# Mutations in an antibody Fv designed against CyaY

The target is the bacterial iron-sulfur cluster assembly protein CyaY.

Target sequence: MENKEYFARVSELFERVEEKLDEFEDDIDYDPSPDKLMVNFEKSGKKVVINTQRAIKEIWLAGNSRGWHFQFQQEKEIWFANAEQEEFYQCLANLLSENLGQSVSFS

Starting Fv, numbered sequentially along each chain: VH: QVQLVQSGAEVKKPGASVKVSCKASGYISKRDHSHWVRQAPGQGLEWMGRIRLRPSHAKYAPRLQDRVTMTRDTSTSTVYMELSSLRSEDTAVYYCARSSFGPLLYWGQGTTVTVSS VL: DVVMTQSPLSLPVTLGQPASISCKSSQSLVDNIGTNYLNWFQQRPGQSPRRLIYEASKRDSGVPDRFSGSGSGTDFTLKISRVEAEDVGVYYCMQNLKFTHTFGQGTRLEIK

This is the structural model for those sequences.
Amino acid sequence: MENKEYFARVSELFERVEEKLDEFEDDIDYDPSPDKLMVNFEKSGKKVVINTQRAIKEIWLAGNSRGWHFQFQQEKEIWFANAEQEEFYQCLANLLSENLGQSVSFS
Amino acid sequence: QVQLVQSGAEVKKPGASVKVSCKASGYISKRDHSHWVRQAPGQGLEWMGRIRLRPSHAKYAPRLQDRVTMTRDTSTSTVYMELSSLRSEDTAVYYCARSSFGPLLYWGQGTTVTVSS
Amino acid sequence: DVVMTQSPLSLPVTLGQPASISCKSSQSLVDNIGTNYLNWFQQRPGQSPRRLIYEASKRDSGVPDRFSGSGSGTDFTLKISRVEAEDVGVYYCMQNLKFTHTFGQGTRLEIK
């Protein structure tokens, strides 16, 4: 993956994530950034962090004492964690659901 | 580059309200957040709150939340801060700022609000 | 709210000499992957604030390399390696780990 494509796909991911987070304005806060997103759950003080790893073209997700490293799969056009066999938006939806105490999905 | 231009200076009496505007030009991302920060004469900076540009949701500093309202007009790329029940200690320069590459990267020129009897 | 405490509050410096400003927070500003949510701003006389440093040590574009930030957790430092006349002003640290952003009291830098 070229740097230009990586940055474009990261930008798309952050935009989609932030649009979802904005649905929970009373419970979630974050500051926008091109390379990192720290999701703060206001009631619990817990945090979910999405971080870019430019050198290896990965996206890393950390939350609730767990972590994932995602690589982009060109054929399926998904961010996939091979170690866990999980897709990025499903992982994030699960973390959001756990921290908010309600069902969250990226449909 | 983003440029933030604020409305002009205001003189108000105690108990009145003031509404300050901040218009953005240049590259404008829907991901950006707008913030307001004020500075009383000879004093430091005080963060007042922020509004997300899409959707329009505002959250405020606890000390001000009952008197401050932030709104936006997407058609003019303008955000507003309204402070009600003005007191003499609200005399300050009011800044809008934009979080884009981390917090408070771009700043407006400031709007002086003077509250005097 | 996270309390940010700067020292010194007044810093007279001889032109061309180094300057160092301390900022301490009442809570750790580091997240679960090691990012410190501490920022430094400069306010020149009669001007709006300008961000110099974000994430404790990352210099913004157009900021001279004589400015550097360091520290982690609760203790942070802004250094100016060689003070120039244009550096006169007030310097603020600010945290954005919490929703309510909070600033230090400011450090006034003056040329002796």

All structures and binding effects described here are computed, and none has been tested by experiment.

## VH Ser99→Asp / VH Phe101→Pro / VL Asn32→Pro

This triple mutant is predicted to bind more weakly than the starting Fv, which remains the parent sequence. VH Ser99 rests against target Pro32, whereas Asp99 brings a negative charge close to target Asp31. VH Pro101 still touches target Pro34, but neighboring VH Gly102 loses its backbone hydrogen bond to target Pro32. Repulsion and the missing bond may outweigh the new packing of VL Pro32 against target Lys47 and Val49.

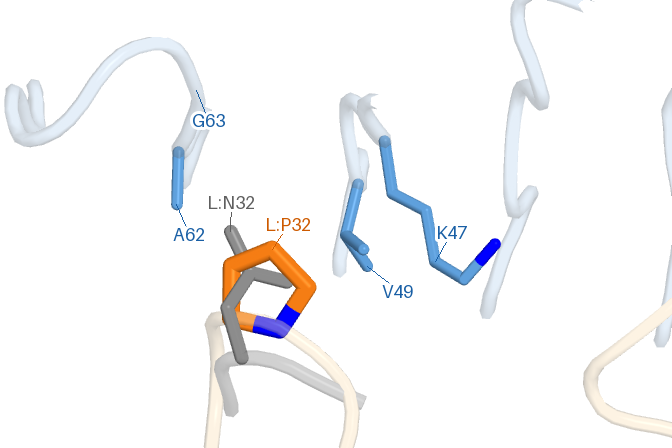
VL Asn32→Pro is shown with the old side chain gray, the new one orange, and target Lys47, Val49, Ala62 and Gly63 blue. These views use one predicted model apiece and draw its polar contacts as dashes; the description keeps to bonds found in a majority of the models.

## VH Arg54→Tyr / VL Thr35→Ile / VL Phe99→Trp

The calculation disfavors this combination, and it is dropped. VH Arg54 forms a salt bridge with target Glu19, and VL Thr35 a hydrogen bond with target Lys36; neither replacement keeps its partner engaged. VL Trp99 stays against target Asp29 and adds a hydrogen bond to Glu42, apparently too little to repay the lost polar contacts.

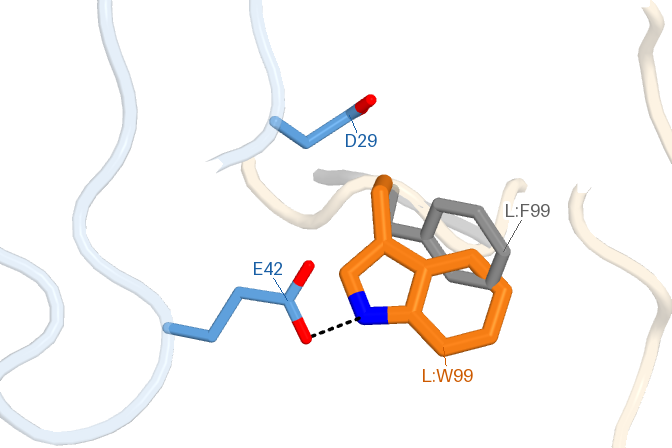
VL Phe99→Trp is shown with target Asp29 and Glu42.

## VH Phe101→Pro

Alone, VH Phe101→Pro scores below the parent sequence and is not kept. Either side chain contacts target Pro34, but with proline, target Pro32 loses both the packing of VH Ser99 and the backbone hydrogen bond from VH Gly102. Proline's restricted backbone probably alters how CDR-H3 lies against the target.

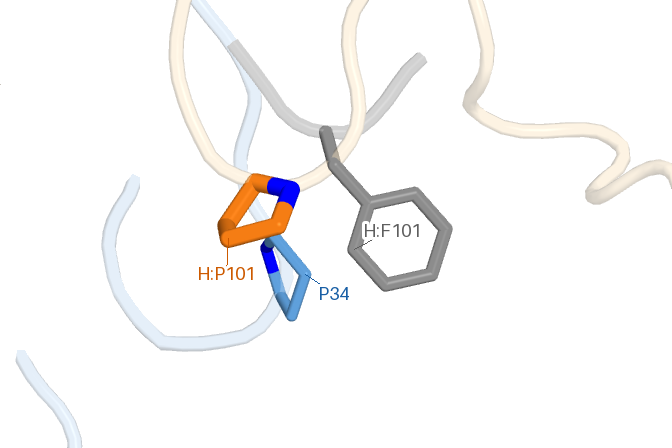
VH Phe101→Pro appears beside target Pro34.

## VH His57→Arg / VL Ile33→Trp / VL Lys58→Leu

Together these mutations are predicted to weaken binding greatly, and they are discarded. In the parent sequence, VH His57 hydrogen-bonds to target Glu25, VL Ile33 lies against target Val49 and Asn51, and VL Lys58 pairs with target Asp35. The mutant cannot be placed reliably on CyaY, so its contacts offer no explanation.

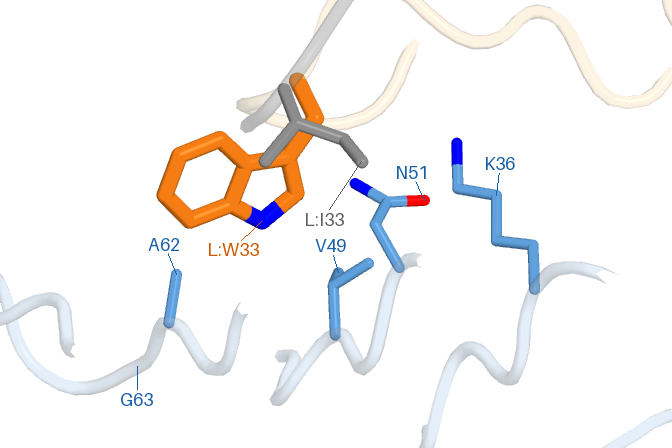
VL Ile33→Trp is drawn with target Lys36, Val49, Asn51 and Ala62.

## VH Asp32→Val / VL Asn32→Ile / VL Phe99→Arg

This mutant is predicted to bind much more tightly and becomes the parent sequence. The Fv shifts on the target. In CDR-L3, Arg99 keeps phenylalanine's contact with target Asp29, reaches Asn40, and forms salt bridges with Asp29 and Glu42, a plausible match of positive charge to an acidic surface.

VL Ile32 settles against target Ala62, Ser65 and Arg66, whereas asparagine only grazed CyaY. VH position 32 remains peripheral, and VH Arg50 gains a salt bridge to target Asp31. This mutant alone cannot apportion the gain among its mutations.

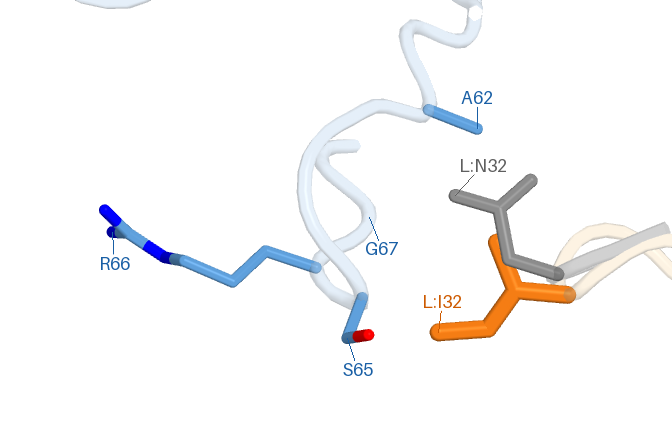
VL Asn32→Ile is shown near target Ala62, Ser65 and Arg66, with the old binder superimposed on the new pose.

## VH His33→Asn

VH His33→Asn is predicted to weaken binding, so histidine stays. This CDR-H1 histidine lies against target Asp31 and Pro32 and hydrogen-bonds to the Pro32 backbone. The smaller asparagine offers only a hydrogen bond to Asp31, and nearby VH Arg31 loses contact with target Phe14 and its bond to the Ser33 backbone. The ring may help seat the whole loop.

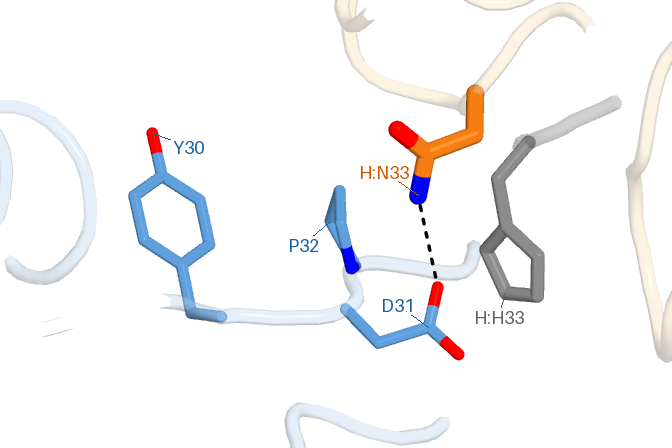
VH His33→Asn appears with target Tyr30, Asp31 and Pro32.

## VL Ile33→Leu

VL Ile33→Leu scores above the parent sequence and is carried forward. Leucine preserves this CDR-L1 position's contacts with target Asn51, Trp60 and Ala62 and also reaches Leu61. Nearby, VL Thr35 gains a hydrogen bond to target Asn51, and VL Tyr37 meets target Lys36. Because the two isomers have the same size, the benefit probably comes from shape, with leucine branching farther from the backbone.

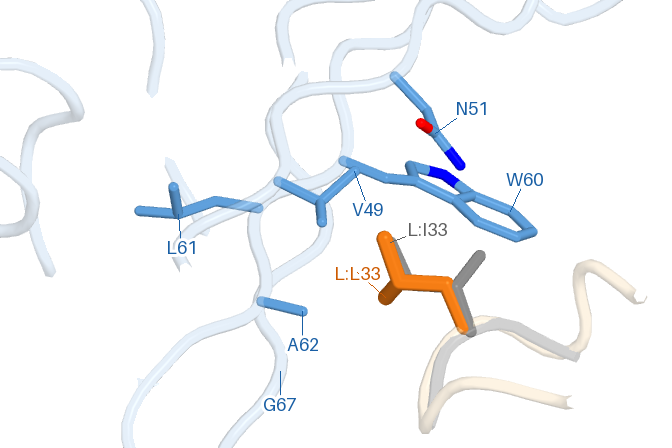
VL Ile33→Leu is shown with target Asn51, Trp60, Leu61 and Ala62.

## VL Ile32→Pro

With VL Ile32→Pro, the Fv is predicted to bind more weakly, and isoleucine is retained. Proline keeps target Ala62 but trades Ser65 and Arg66 for Val49. The recently gained contacts of VL Leu33 with target Leu61 and VL Thr35 with target Asn51 also disappear, suggesting that CDR-L1 sits less snugly.

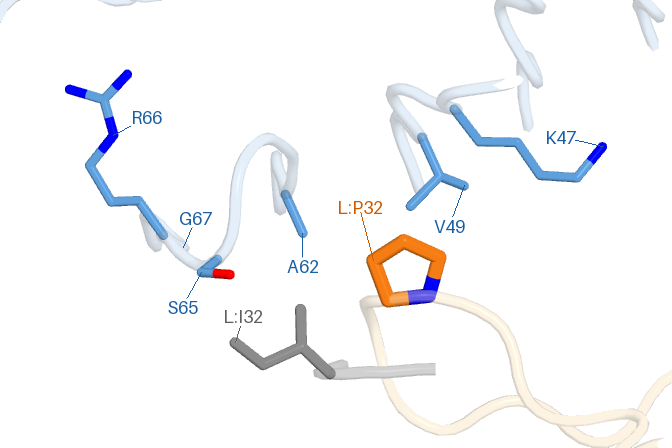
VL Ile32→Pro is drawn with target Val49, Ala62, Ser65 and Arg66.

## VH Ser29→Tyr / VH Phe101→Pro / VL Ile32→Pro

This combination scores far below the parent sequence and is set aside. In a shifted pose, VH Tyr29 reaches target Ser33 and Pro34, where serine had no lasting contact. However, VH Pro101 gives up the packing against target Pro34 and Asp35, VL Pro32 leaves target Ser65 and Arg66, and VH Arg31 and His33 lose their bonds to the target backbone at Ser33 and Pro32. The prolines could account for the decline, leaving tyrosine's own effect unknown.

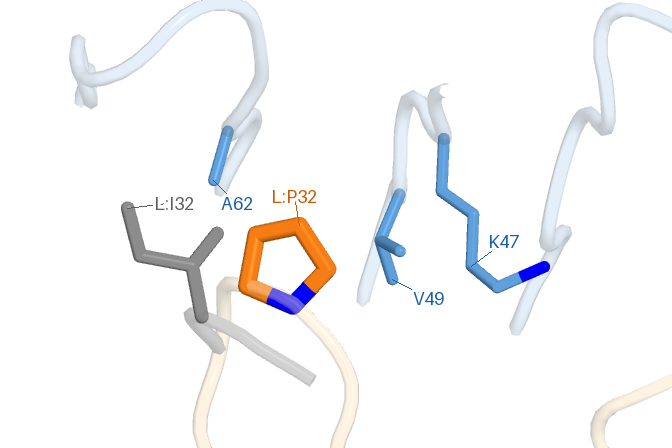
VL Ile32→Pro is shown near target Lys47, Val49 and Ala62, with the old binder overlaid on the new pose.

## VH Pro103→Tyr

The calculation strongly disfavors VH Pro103→Tyr, and the parent sequence stands. Proline makes no persistent contact with CyaY, while tyrosine reaches target Ser33. In exchange, VH His33 loses its hydrogen bond to target Pro32, VH Arg52 its packing on that residue, and VH Arg50 its salt bridge to target Asp31. The bulky ring, or the loss of proline's rigidity, seems to unsettle the surrounding interface.

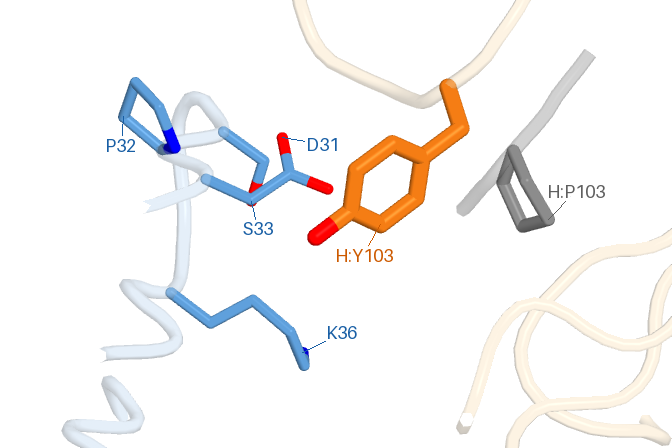
VH Pro103→Tyr appears with target Asp31, Pro32, Ser33 and Lys36.

## VH Arg52→Tyr / VL Ile32→Pro / VL His101→Arg

Predicted binding is essentially unchanged in this mutant, which is not adopted. VH Tyr52 gives up arginine's salt bridge to target Asp29, but stays against Tyr30 and Pro32 and hydrogen-bonds to Glu18. VL Arg101 pairs with target Asp31, which histidine did not engage. Since VL Pro32 again leaves target Ser65 and Arg66 and is disfavored alone, the other mutations together appear to offset it.

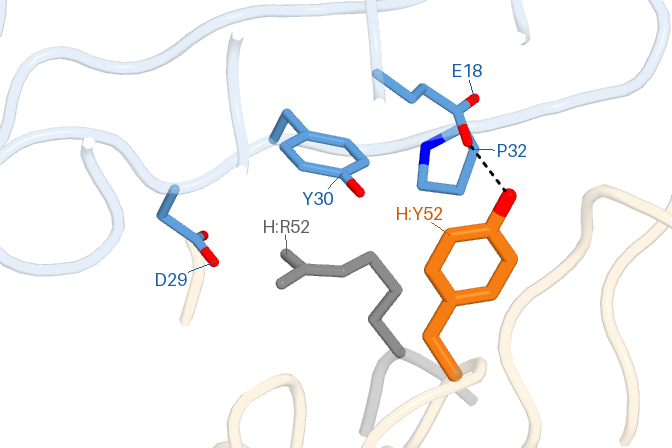
VH Arg52→Tyr is shown with target Glu18, Asp29, Tyr30 and Pro32.

## VH His57→Lys

VH His57→Lys scores about level with the parent sequence, so histidine remains. Lysine keeps this CDR-H2 position's contact with target Asp29 and adds a salt bridge to Glu42 and a hydrogen bond to the Glu25 backbone. The added contacts do not explain the neutral result, although desolvating and ordering a flexible lysine may cancel their benefit.

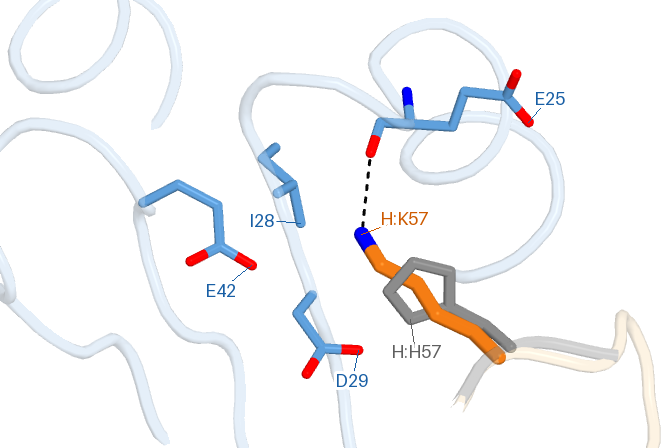
VH His57→Lys is drawn with target Glu25, Ile28, Asp29 and Glu42.

## VH Phe101→Pro / VH Pro103→Tyr / VL Ile32→Pro

Much weaker binding is predicted for this triple mutant, and it is not kept. VH Pro101 only brushes target Pro34, VH Tyr103 finds no stable partner, and VL Pro32 exchanges target Ser65 and Arg66 for Lys47 and Val49. VH His33 and Arg50 also lose their hold on target Asp31. Each mutation is disfavored separately, and combining them brings no rescue.

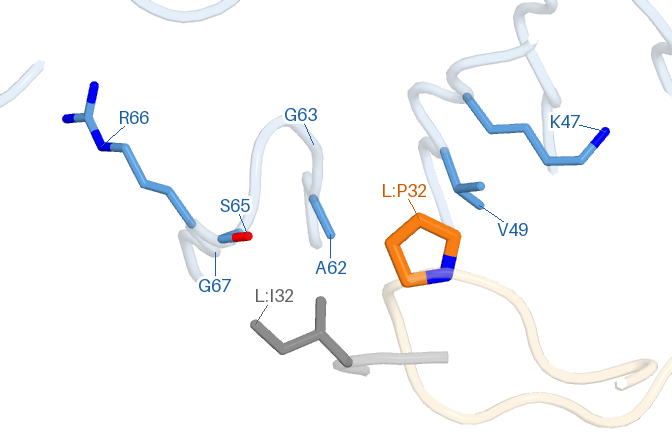
VL Ile32→Pro appears with target Lys47, Val49, Ala62, Ser65 and Arg66.

## VH Phe101→Pro in the current parent sequence

Repeated in this background, VH Phe101→Pro is predicted to weaken binding sharply and is rejected. Phenylalanine covers target Pro34 and Asp35, whereas proline scarcely reaches Asp35. VH Ser100 picks up contact with target Pro34, and VH His33 switches its hydrogen bond from the target Pro32 backbone to Asp31. These adjustments apparently cannot replace a broad aromatic ring against the target loop.

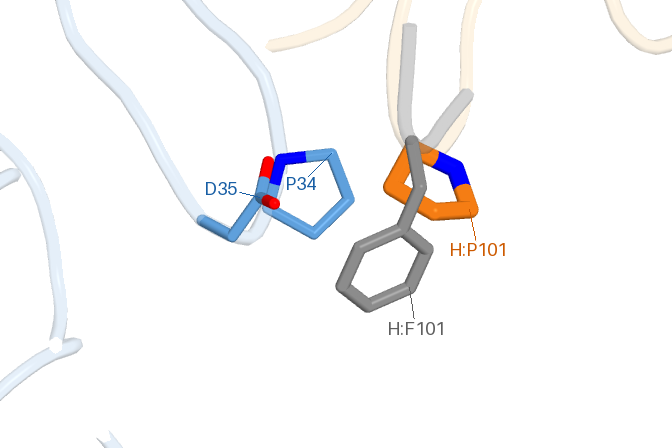
VH Phe101→Pro is shown with target Pro34 and Asp35.

## VL Arg99→Phe

The reversion VL Arg99→Phe scores far below the parent sequence, so arginine stays. Phenylalanine cannot form the salt bridges to target Asp29 and Glu42 and makes only glancing contact with Asp29. VH Arg50 also loses its bridge to target Asp31. This single mutation supports Arg99 as a major contributor to the earlier gain, without showing what its two companion mutations added.

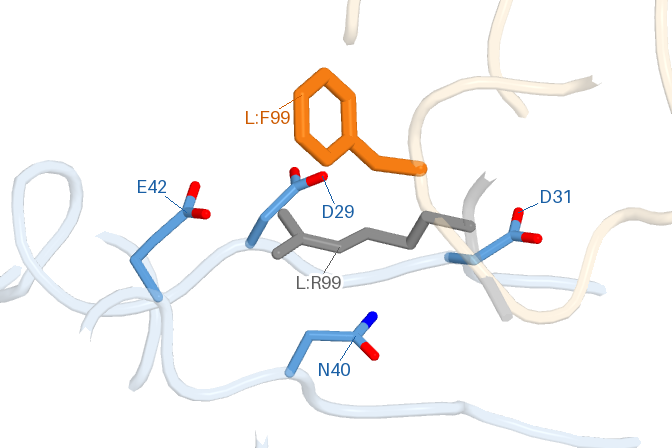
VL Arg99→Phe is drawn with target Asp29, Asp31, Asn40 and Glu42.

## VL His101→Arg

On its own, VL His101→Arg is disfavored by the calculation and is not adopted. Arginine gives this previously unengaged CDR-L3 position a salt bridge to target Asp31, but VH His33 loses its packing there and its bond to the target Pro32 backbone. The new side chain may compete for an already occupied site. By inference, VH Tyr52 may have supplied the compensation in the neutral triple mutant, though it is never tested alone.

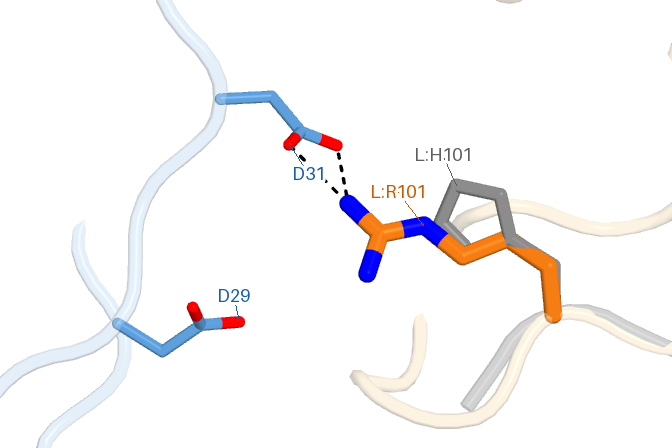
VL His101→Arg is shown near target Asp29 and Asp31, with the old binder superimposed on the new pose.

## VH Arg50→Thr / VH Arg52→Ile / VL Tyr37→Trp

This mutant is predicted to bind far more weakly, leaving the parent sequence in place. The CDR-H2 salt bridges to target Asp29 and Asp31 vanish and the pose shifts: VH Thr50 has no steady partner, and VH Ile52 retains only target Pro32. VL Trp37 adds target Leu37 to tyrosine's contacts with Lys36 and Met38. Loss of positive charge opposite the acidic strand is a likely cause, although the mutations are not separated.

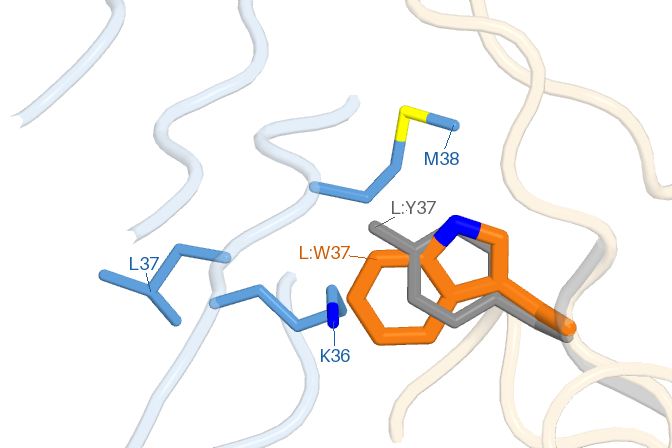
VL Tyr37→Trp appears near target Lys36, Leu37 and Met38, with the old binder overlaid on the new pose.

## The final design and what CyaY favors

The best design carries VH Asp32→Val / VL Asn32→Ile / VL Ile33→Leu / VL Phe99→Arg. It is predicted to bind much more tightly than the starting Fv, and its interface is modeled with confidence.

Final sequence: VH: QVQLVQSGAEVKKPGASVKVSCKASGYISKRVHSHWVRQAPGQGLEWMGRIRLRPSHAKYAPRLQDRVTMTRDTSTSTVYMELSSLRSEDTAVYYCARSSFGPLLYWGQGTTVTVSS VL: DVVMTQSPLSLPVTLGQPASISCKSSQSLVDILGTNYLNWFQQRPGQSPRRLIYEASKRDSGVPDRFSGSGSGTDFTLKISRVEAEDVGVYYCMQNLKRTHTFGQGTRLEIK

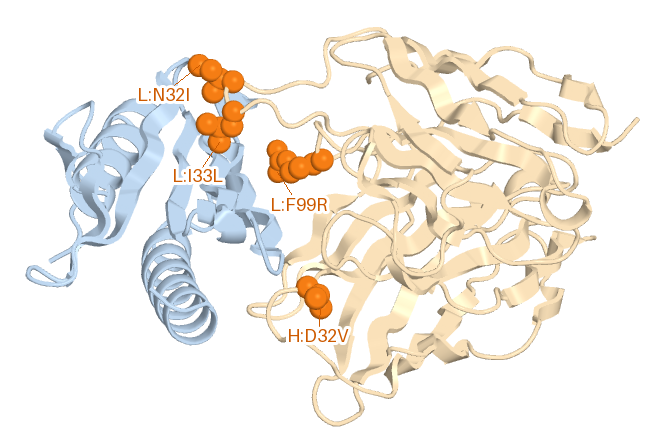
The final complex is shown with the target pale blue, the binder pale orange, and side chains that differ from the start as orange spheres.

The predictions favor positive charge facing target Asp29, Asp31 and Glu42, supplied by VL Arg99 and VH Arg50 and Arg52. The evidence is most direct for VL Arg99, while VH position 52 may also accept tyrosine. Further charge is not automatically useful: lysine at VH 57 is neutral and arginine at VL 101 is disfavored, despite new salt bridges.

Along target Asp31 to Asp35, the calculation prefers histidine at VH 33, phenylalanine at VH 101 and a compact proline at VH 103. The hydrogen bond from VH His33 to the target Pro32 backbone is lost in many disfavored mutants, though also in a neutral one. Against target Asn51, Trp60 to Ala62, Ser65 and Arg66, branched aliphatic side chains are favored, with isoleucine at VL 32 and leucine at VL 33.

The predictions argue against proline at VH 101 or VL 32, tyrosine at VH 103, and removing VH Arg50 and Arg52 together. More generally, they give little reward for a new contact that displaces the existing ones around target Asp31 and Pro32.